Minibinder design against a ribonuclease P protein

The target is the ribonuclease P protein component from Chloroflexota.

Target sequence: MRRAQRLRHRQEFAAVYRRGRPYRSDLLALRALRTGHEPSRFGFAVRQALGNAVVRNRVKRRLREAVRSLPVAAGWDLVLNARAGAVEAEYHQLRAEVSKLMARAGVLEDGKGTAG

Starting binder sequence: NERLRRLIDEFEDLYYEAIAIALEKAPDDDRDVDEDDLEGFFDEVRNNEELSFYYRRLRRLSREIAAAERAL

All structures and binding effects here are computed and await experimental confirmation.

Trial 1. With leucine 23 changed to isoleucine and aspartate 36 to tryptophan, the predicted grip on the target is about as tight as before. In the binder's first helix, Leu23 rests against target Arg10, Phe13, Ala14 and Tyr17, while isoleucine keeps only Arg10 and Ala14. In the second helix, Trp36 gives up a salt bridge to target Lys60. The starting design remains the reference, the best so far.

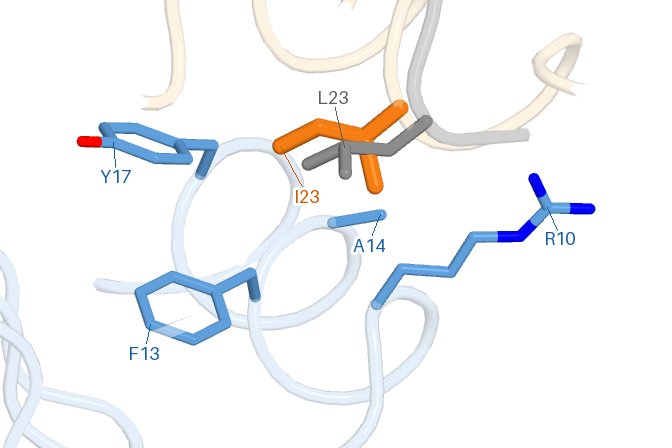
Leucine 23 to isoleucine beside target Arg10, Phe13, Ala14 and Tyr17, with the old side chain gray, the new one orange and target residues blue. The close-ups each come from a single predicted structure, whose polar contacts are dashed; the text follows the consensus of the predictions, so the two can differ.

Trial 2. Tried aspartate 9 to glutamate, alanine 20 to histidine and leucine 23 to tyrosine; binding drops sharply, per model. No reliable complex emerges. In the reference, Asp9 pairs with target Arg24 and Arg83, and Ala20 lies against target Tyr17 and Arg18. Rings at binder positions 20 and 23 may crowd this face of the helix.

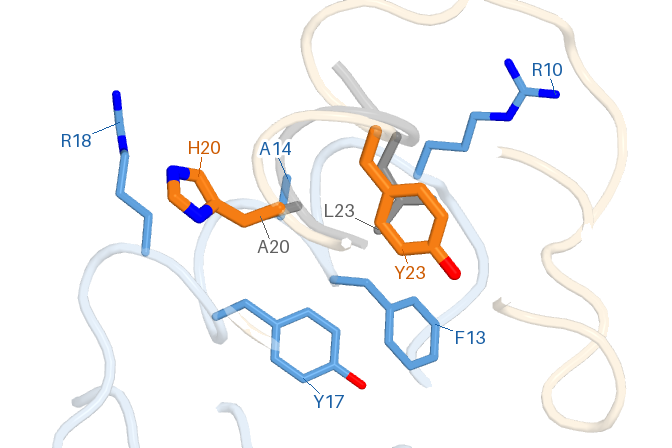
Leucine 23 to tyrosine and alanine 20 to histidine near target Phe13, Tyr17 and Arg18.

Trial 3. Our model suggests that glutamate 12 to aspartate, with arginine 31 to glutamate, hinders recognition of the target. Binder Glu12 bridges target Arg24 and Arg83, but the shorter aspartate reaches only Arg83, and binder Asp9 also loses its Arg24 bridge. Loop position 31 makes little contact either way, so the thinner charge network is the likelier cause.

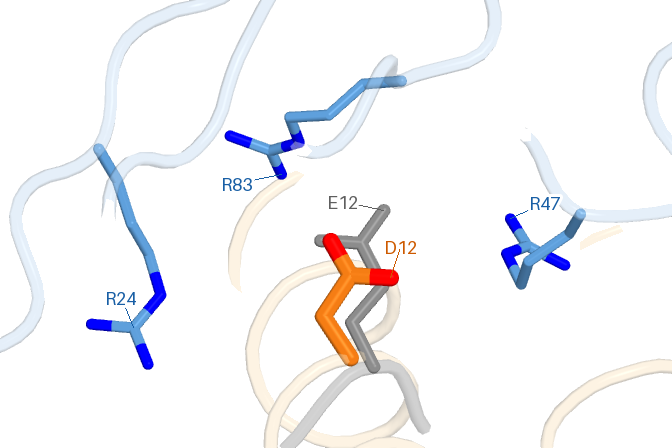
Glutamate 12 to aspartate with target Arg24, Arg47 and Arg83.

Trial 4. With arginine 31 changed to tryptophan and glutamate 39 to threonine, the modelled grip is far looser than before. Binder Trp31 leans on target Arg10 and takes over Val33's backbone hydrogen bond to target Arg8, while Thr39 settles against target Gln48. The binder's loop appears to shift, and its new contacts may be a poor trade for the old arrangement.

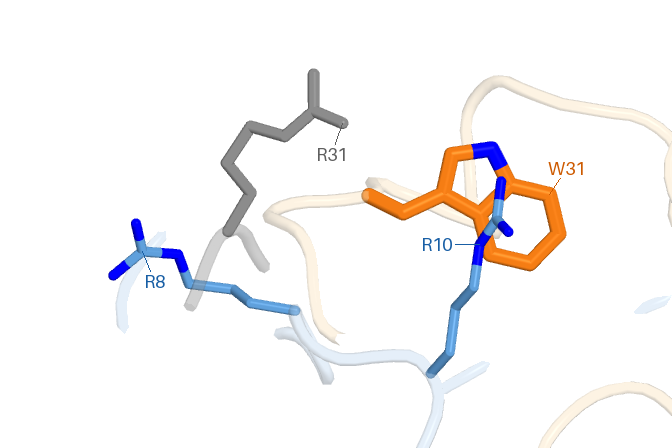
Arginine 31 to tryptophan near target Arg8 and Arg10, with the old binder laid onto the new pose.

Trial 5. Tried tyrosine 16 to glutamine and alanine 20 to methionine; binding drops, per model. Binder Gln16 only grazes target Tyr17 and Asn81, where tyrosine packed, and Met20 keeps alanine's partners. Binder Glu12 trades target Arg24 and Arg83 for Arg47, and Asp9 loses its Arg24 bridge, which may matter more than the missing ring.

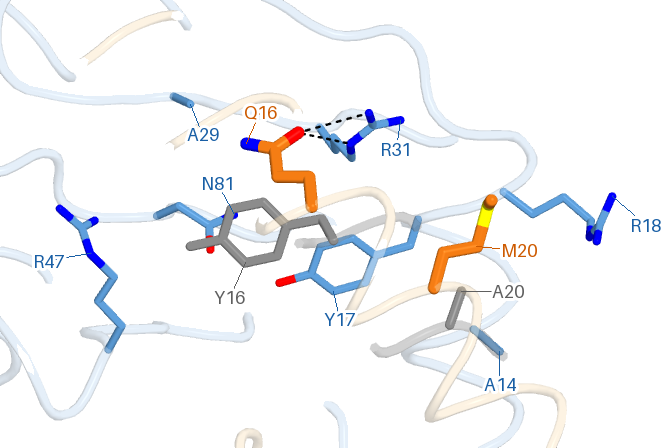
Tyrosine 16 to glutamine and alanine 20 to methionine around target Tyr17, Arg18 and Asn81.

Trial 6. Our model suggests that glutamate 12 to lysine, tyrosine 16 to histidine and glutamate 39 to leucine together greatly hinder recognition. The binder finds no dependable placement. Lysine puts a positive charge where glutamate paired with target Arg24 and Arg83, so repulsion is plausible, although no replacement is isolated.

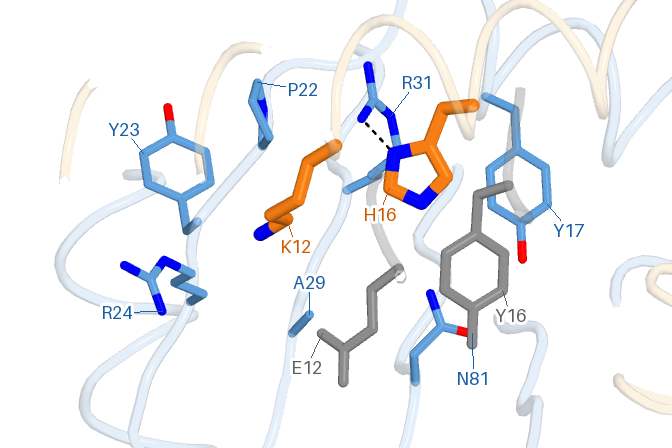
Tyrosine 16 to histidine and glutamate 12 to lysine near target Tyr17, Arg24 and Asn81.

Trial 7. With phenylalanine 11 changed to glutamine, aspartate 13 to tryptophan and alanine 20 to asparagine, the predicted grip is much looser. No trustworthy complex is available to inspect. Binder Phe11 only brushed target Arg47, so likelier causes are a bulky ring replacing Asp13's salt bridge to target Arg24, or a larger, polar group facing target Tyr17 from position 20.

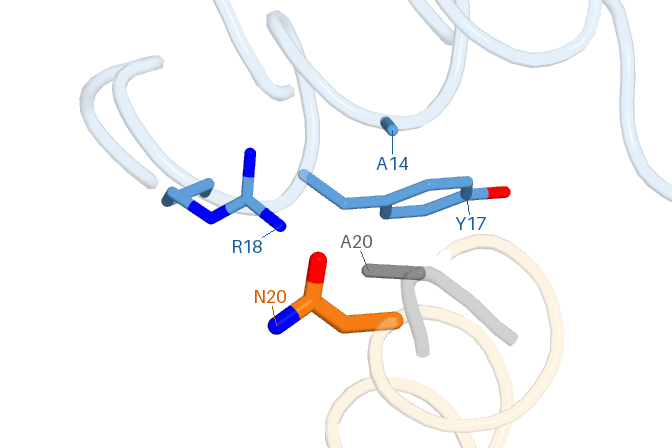
Alanine 20 to asparagine beside target Ala14, Tyr17 and Arg18.

Trial 8. Tried isoleucine 19 to leucine and glutamate 35 to aspartate; binding rises, per model. Binder Leu19 still meets target Tyr17. Asp35 keeps the packing against target Phe13 and Phe44 and the hydrogen bond to Phe44's backbone, but switches its salt bridge from target Arg64 to Lys60. The shorter acid may fit better, though leucine could also contribute. Both replacements enter the reference.

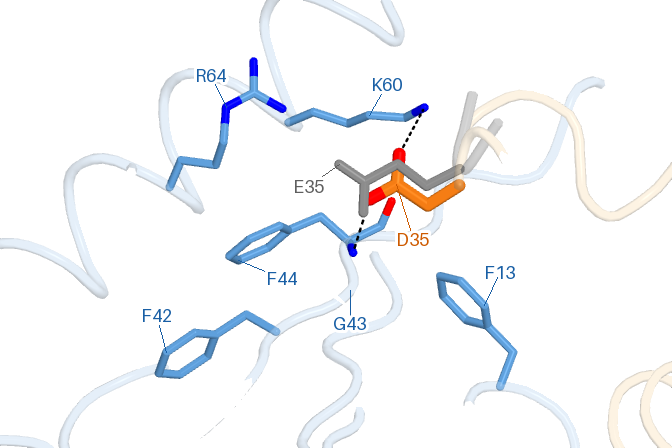
Glutamate 35 to aspartate among target Phe13, Phe44, Lys60 and Arg64.

Trial 9. Our model suggests that aspartate 13 to asparagine, with aspartate 36 to glutamate, hardly affects recognition. Binder Asn13 holds target Arg24 through a hydrogen bond in place of a salt bridge, and Glu36 drifts to the edge of target Lys60. Neither original bridge seems essential, and the reference stands.

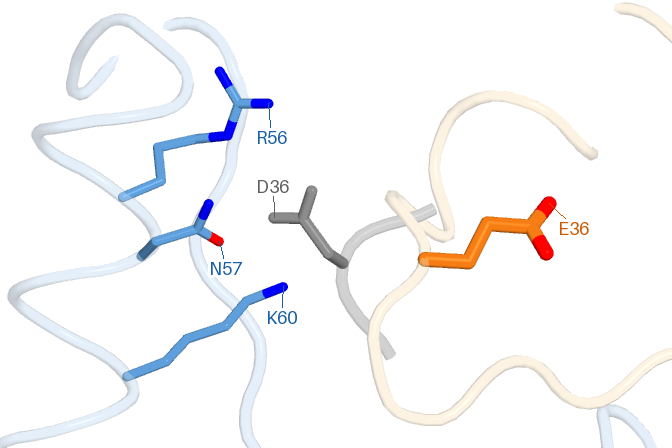
Aspartate 36 to glutamate near target Arg56, Asn57 and Lys60.

Trial 10. With glutamate 24 changed to tryptophan, proline 27 to isoleucine and glutamate 39 to asparagine, the computed grip is far looser. Binder Trp24 lies against target Gln11 and Arg18 but cannot keep the Arg18 salt bridge. Asn39 loses the reference's contact with target Arg47 and hydrogen bond to the Gln48 backbone. Ile27 makes little contact, though removing proline may loosen the binder's loop.

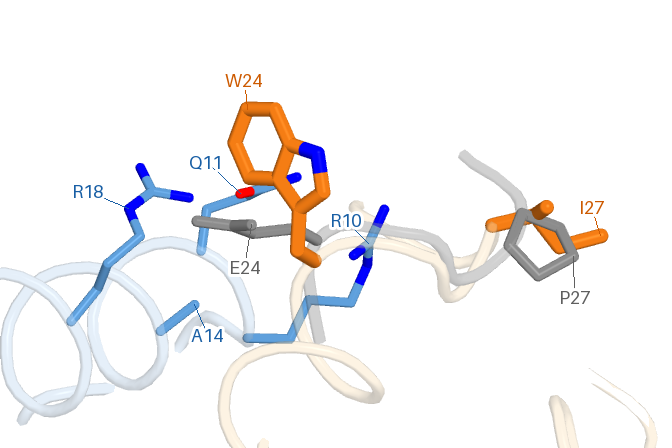
Glutamate 24 to tryptophan and proline 27 to isoleucine near target Arg10, Gln11 and Arg18.

Trial 11. Tried leucine 38 to proline and glutamate 39 to isoleucine; binding drops steeply, per model. Binder Leu38 packed against target Phe13, and Glu39 against target Arg47 and Gln48, whereas neither newcomer holds a lasting contact. Proline lacks a backbone amide hydrogen and probably distorts the second helix.

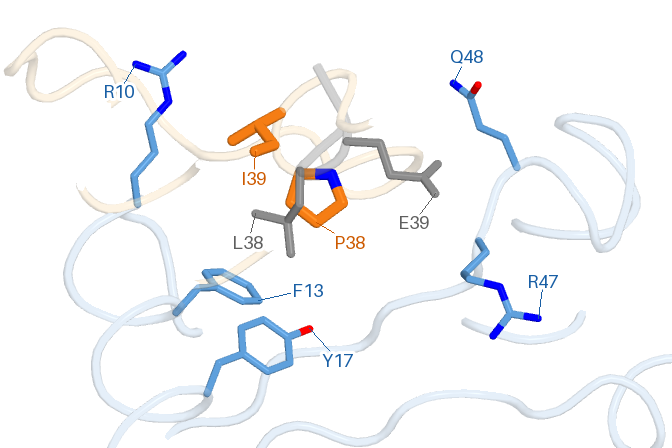
Glutamate 39 to isoleucine and leucine 38 to proline near target Phe13, Arg47 and Gln48.

Trial 12. Our model suggests that isoleucine 21 to leucine, leucine 23 to phenylalanine and aspartate 36 to glycine together hinder recognition. Binder position 21 is peripheral. Phe23 keeps leucine's packing partners but loses a backbone hydrogen bond to target Arg10, and binder Asp35 leaves target Phe13. Gly36 gives up the bridge to target Lys60, a loss tolerated earlier, so ring bulk or glycine's flexibility seems likelier to matter.

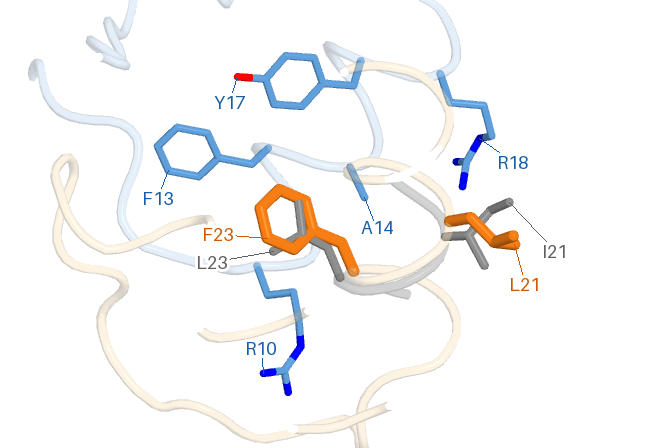
Leucine 23 to phenylalanine and isoleucine 21 to leucine near target Arg10, Phe13 and Arg18.

Trial 13. With aspartate 28 changed to serine, aspartate 36 to glutamine and glutamate 39 to arginine, the predicted grip is looser. Binder Ser28 gains a backbone hydrogen bond to target Arg10, but Gln36 and Arg39 only skim target Lys60 and Gln48, and binder Asp35 loses target Phe13 and Phe44. Removing three acids and adding a base probably suits this positive surface poorly.

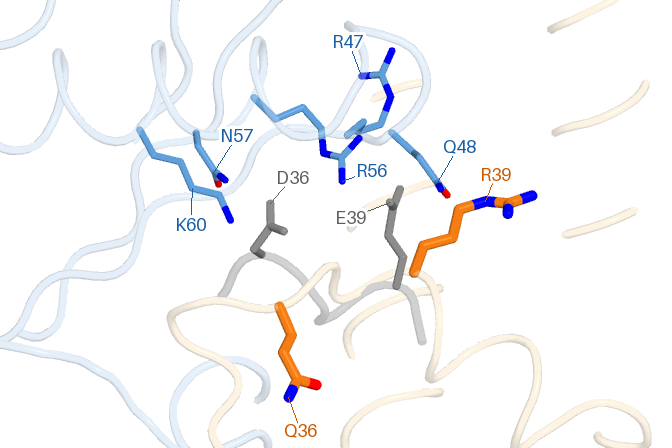
Glutamate 39 to arginine and aspartate 36 to glutamine near target Arg47, Gln48 and Lys60.

Trial 14. Tried tyrosine 16 to alanine and aspartate 32 to glutamate; binding rises, per model. Binder Ala16 still touches target Tyr17 but gives up target Asn81. In the loop, Asp32 only packed against target Arg8, while the longer Glu32 forms salt bridges with target Arg3 and Arg8. Binder Asp13 also reaches target Arg31, perhaps through space the tyrosine vacates. Both replacements join the reference.

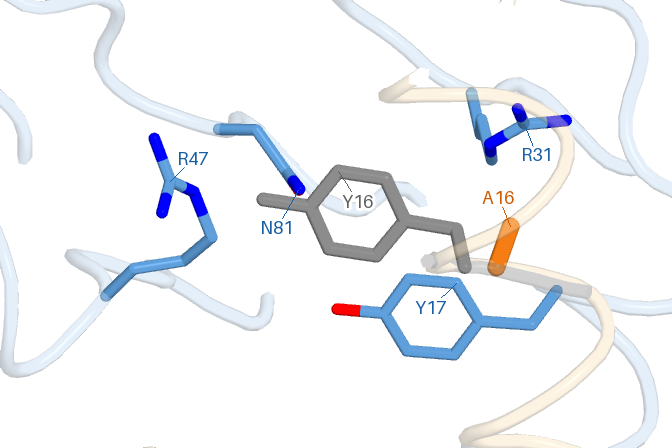
Tyrosine 16 to alanine with target Tyr17, Arg31 and Asn81.

Trial 15. Our model suggests that isoleucine 8 to tryptophan, with aspartate 13 to glutamate, hinders recognition. Binder Trp8 spreads across target Arg47, Arg83 and Ala84, and Glu13 keeps the bridges to target Arg24 and Arg31. Binder Ala16 does leave target Tyr17, but the contacts offer no clear explanation.

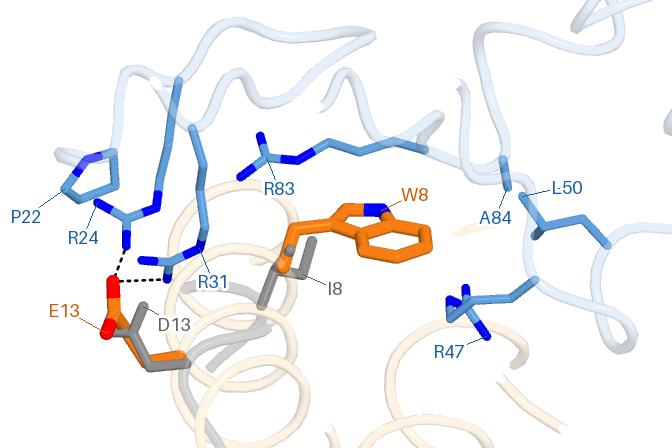
Aspartate 13 to glutamate and isoleucine 8 to tryptophan near target Arg24, Arg31, Arg47 and Arg83.

Trial 16. With aspartate 9 changed to glycine and aspartate 29 to proline, the modelled grip is essentially no tighter or looser. Binder Gly9 loses the bridges to target Arg24 and Arg83, while Pro29 gains a backbone hydrogen bond to target Gln11. The effects may cancel, or neighboring acids may cover for Asp9. The reference stays.

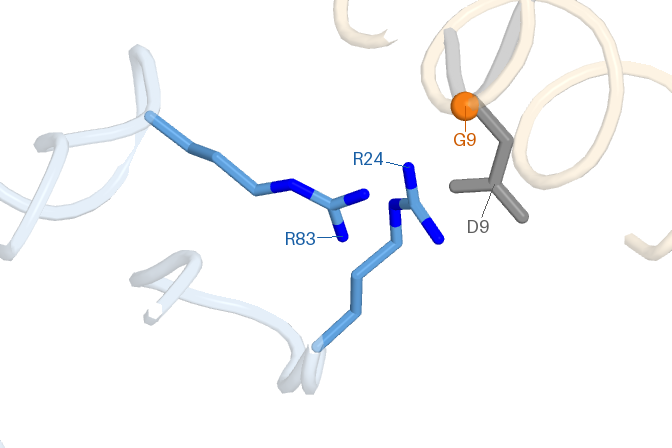
Aspartate 9 to glycine facing target Arg24 and Arg83.

Trial 17. Tried glutamate 10 to arginine, aspartate 37 to glutamate and tyrosine 55 to arginine; binding rises, per model. These binder positions, one in each helix, make no sustained target contact before or after. Binder Asp34 gains a bridge to target Lys60, but any link to the replacements is indirect and unexplained. All three are kept.

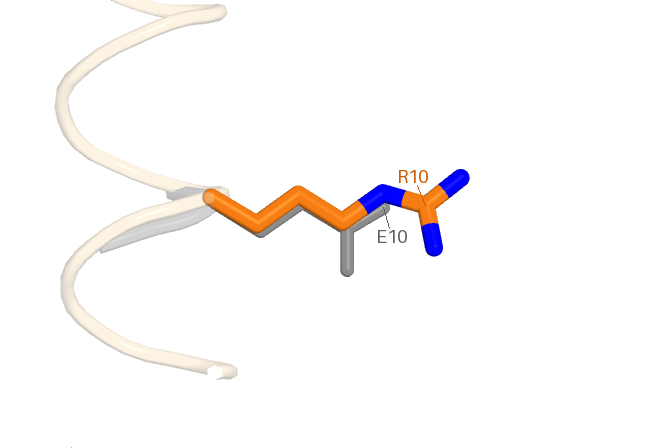
Glutamate 10 to arginine, with no target residue close enough to be drawn.

The best design combines the replacements from trials 8, 14 and 17. It has a confidently modelled interface and is predicted to bind far better than the start.

Final binder sequence: NERLRRLIDRFEDLYAEALAIALEKAPDDDREVDDDELEGFFDEVRNNEELSFYRRRLRRLSREIAAAERAL

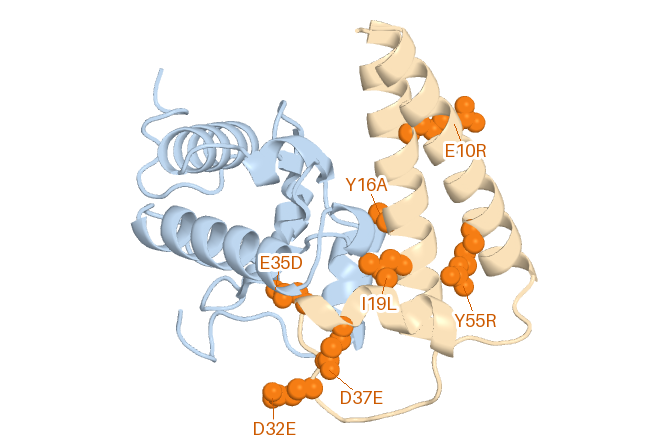
The final complex, with the target pale blue, the binder pale orange and side chains differing from the start as orange spheres.

The predictions favor an acidic binder face around a compact hydrophobic patch. On the first helix, Glu12 pairs with target Arg24 and Arg83, supported by the more replaceable Asp9 and Asp13, while Glu24 meets target Arg18. Small Ala16 and Ala20, with Leu19 and Leu23, cover the target's Phe13, Ala14, Tyr17 and Arg18. In the loop, Glu32 reaches target Arg3 and Arg8, and Val33 bonds backbone to backbone with Arg8. On the second helix, the favored residues are a short acid at 35 for target Phe44 and Lys60, leucine at 38 for target Phe13, and glutamate at 39 for target Arg47 and Gln48.

The predictions disfavor larger residues at binder position 20, rings at 23, tryptophan at 31, proline at 38, shortening or reversing the acid at 12, and replacing Glu39. Each of these comes with other replacements, so its individual effect remains an inference.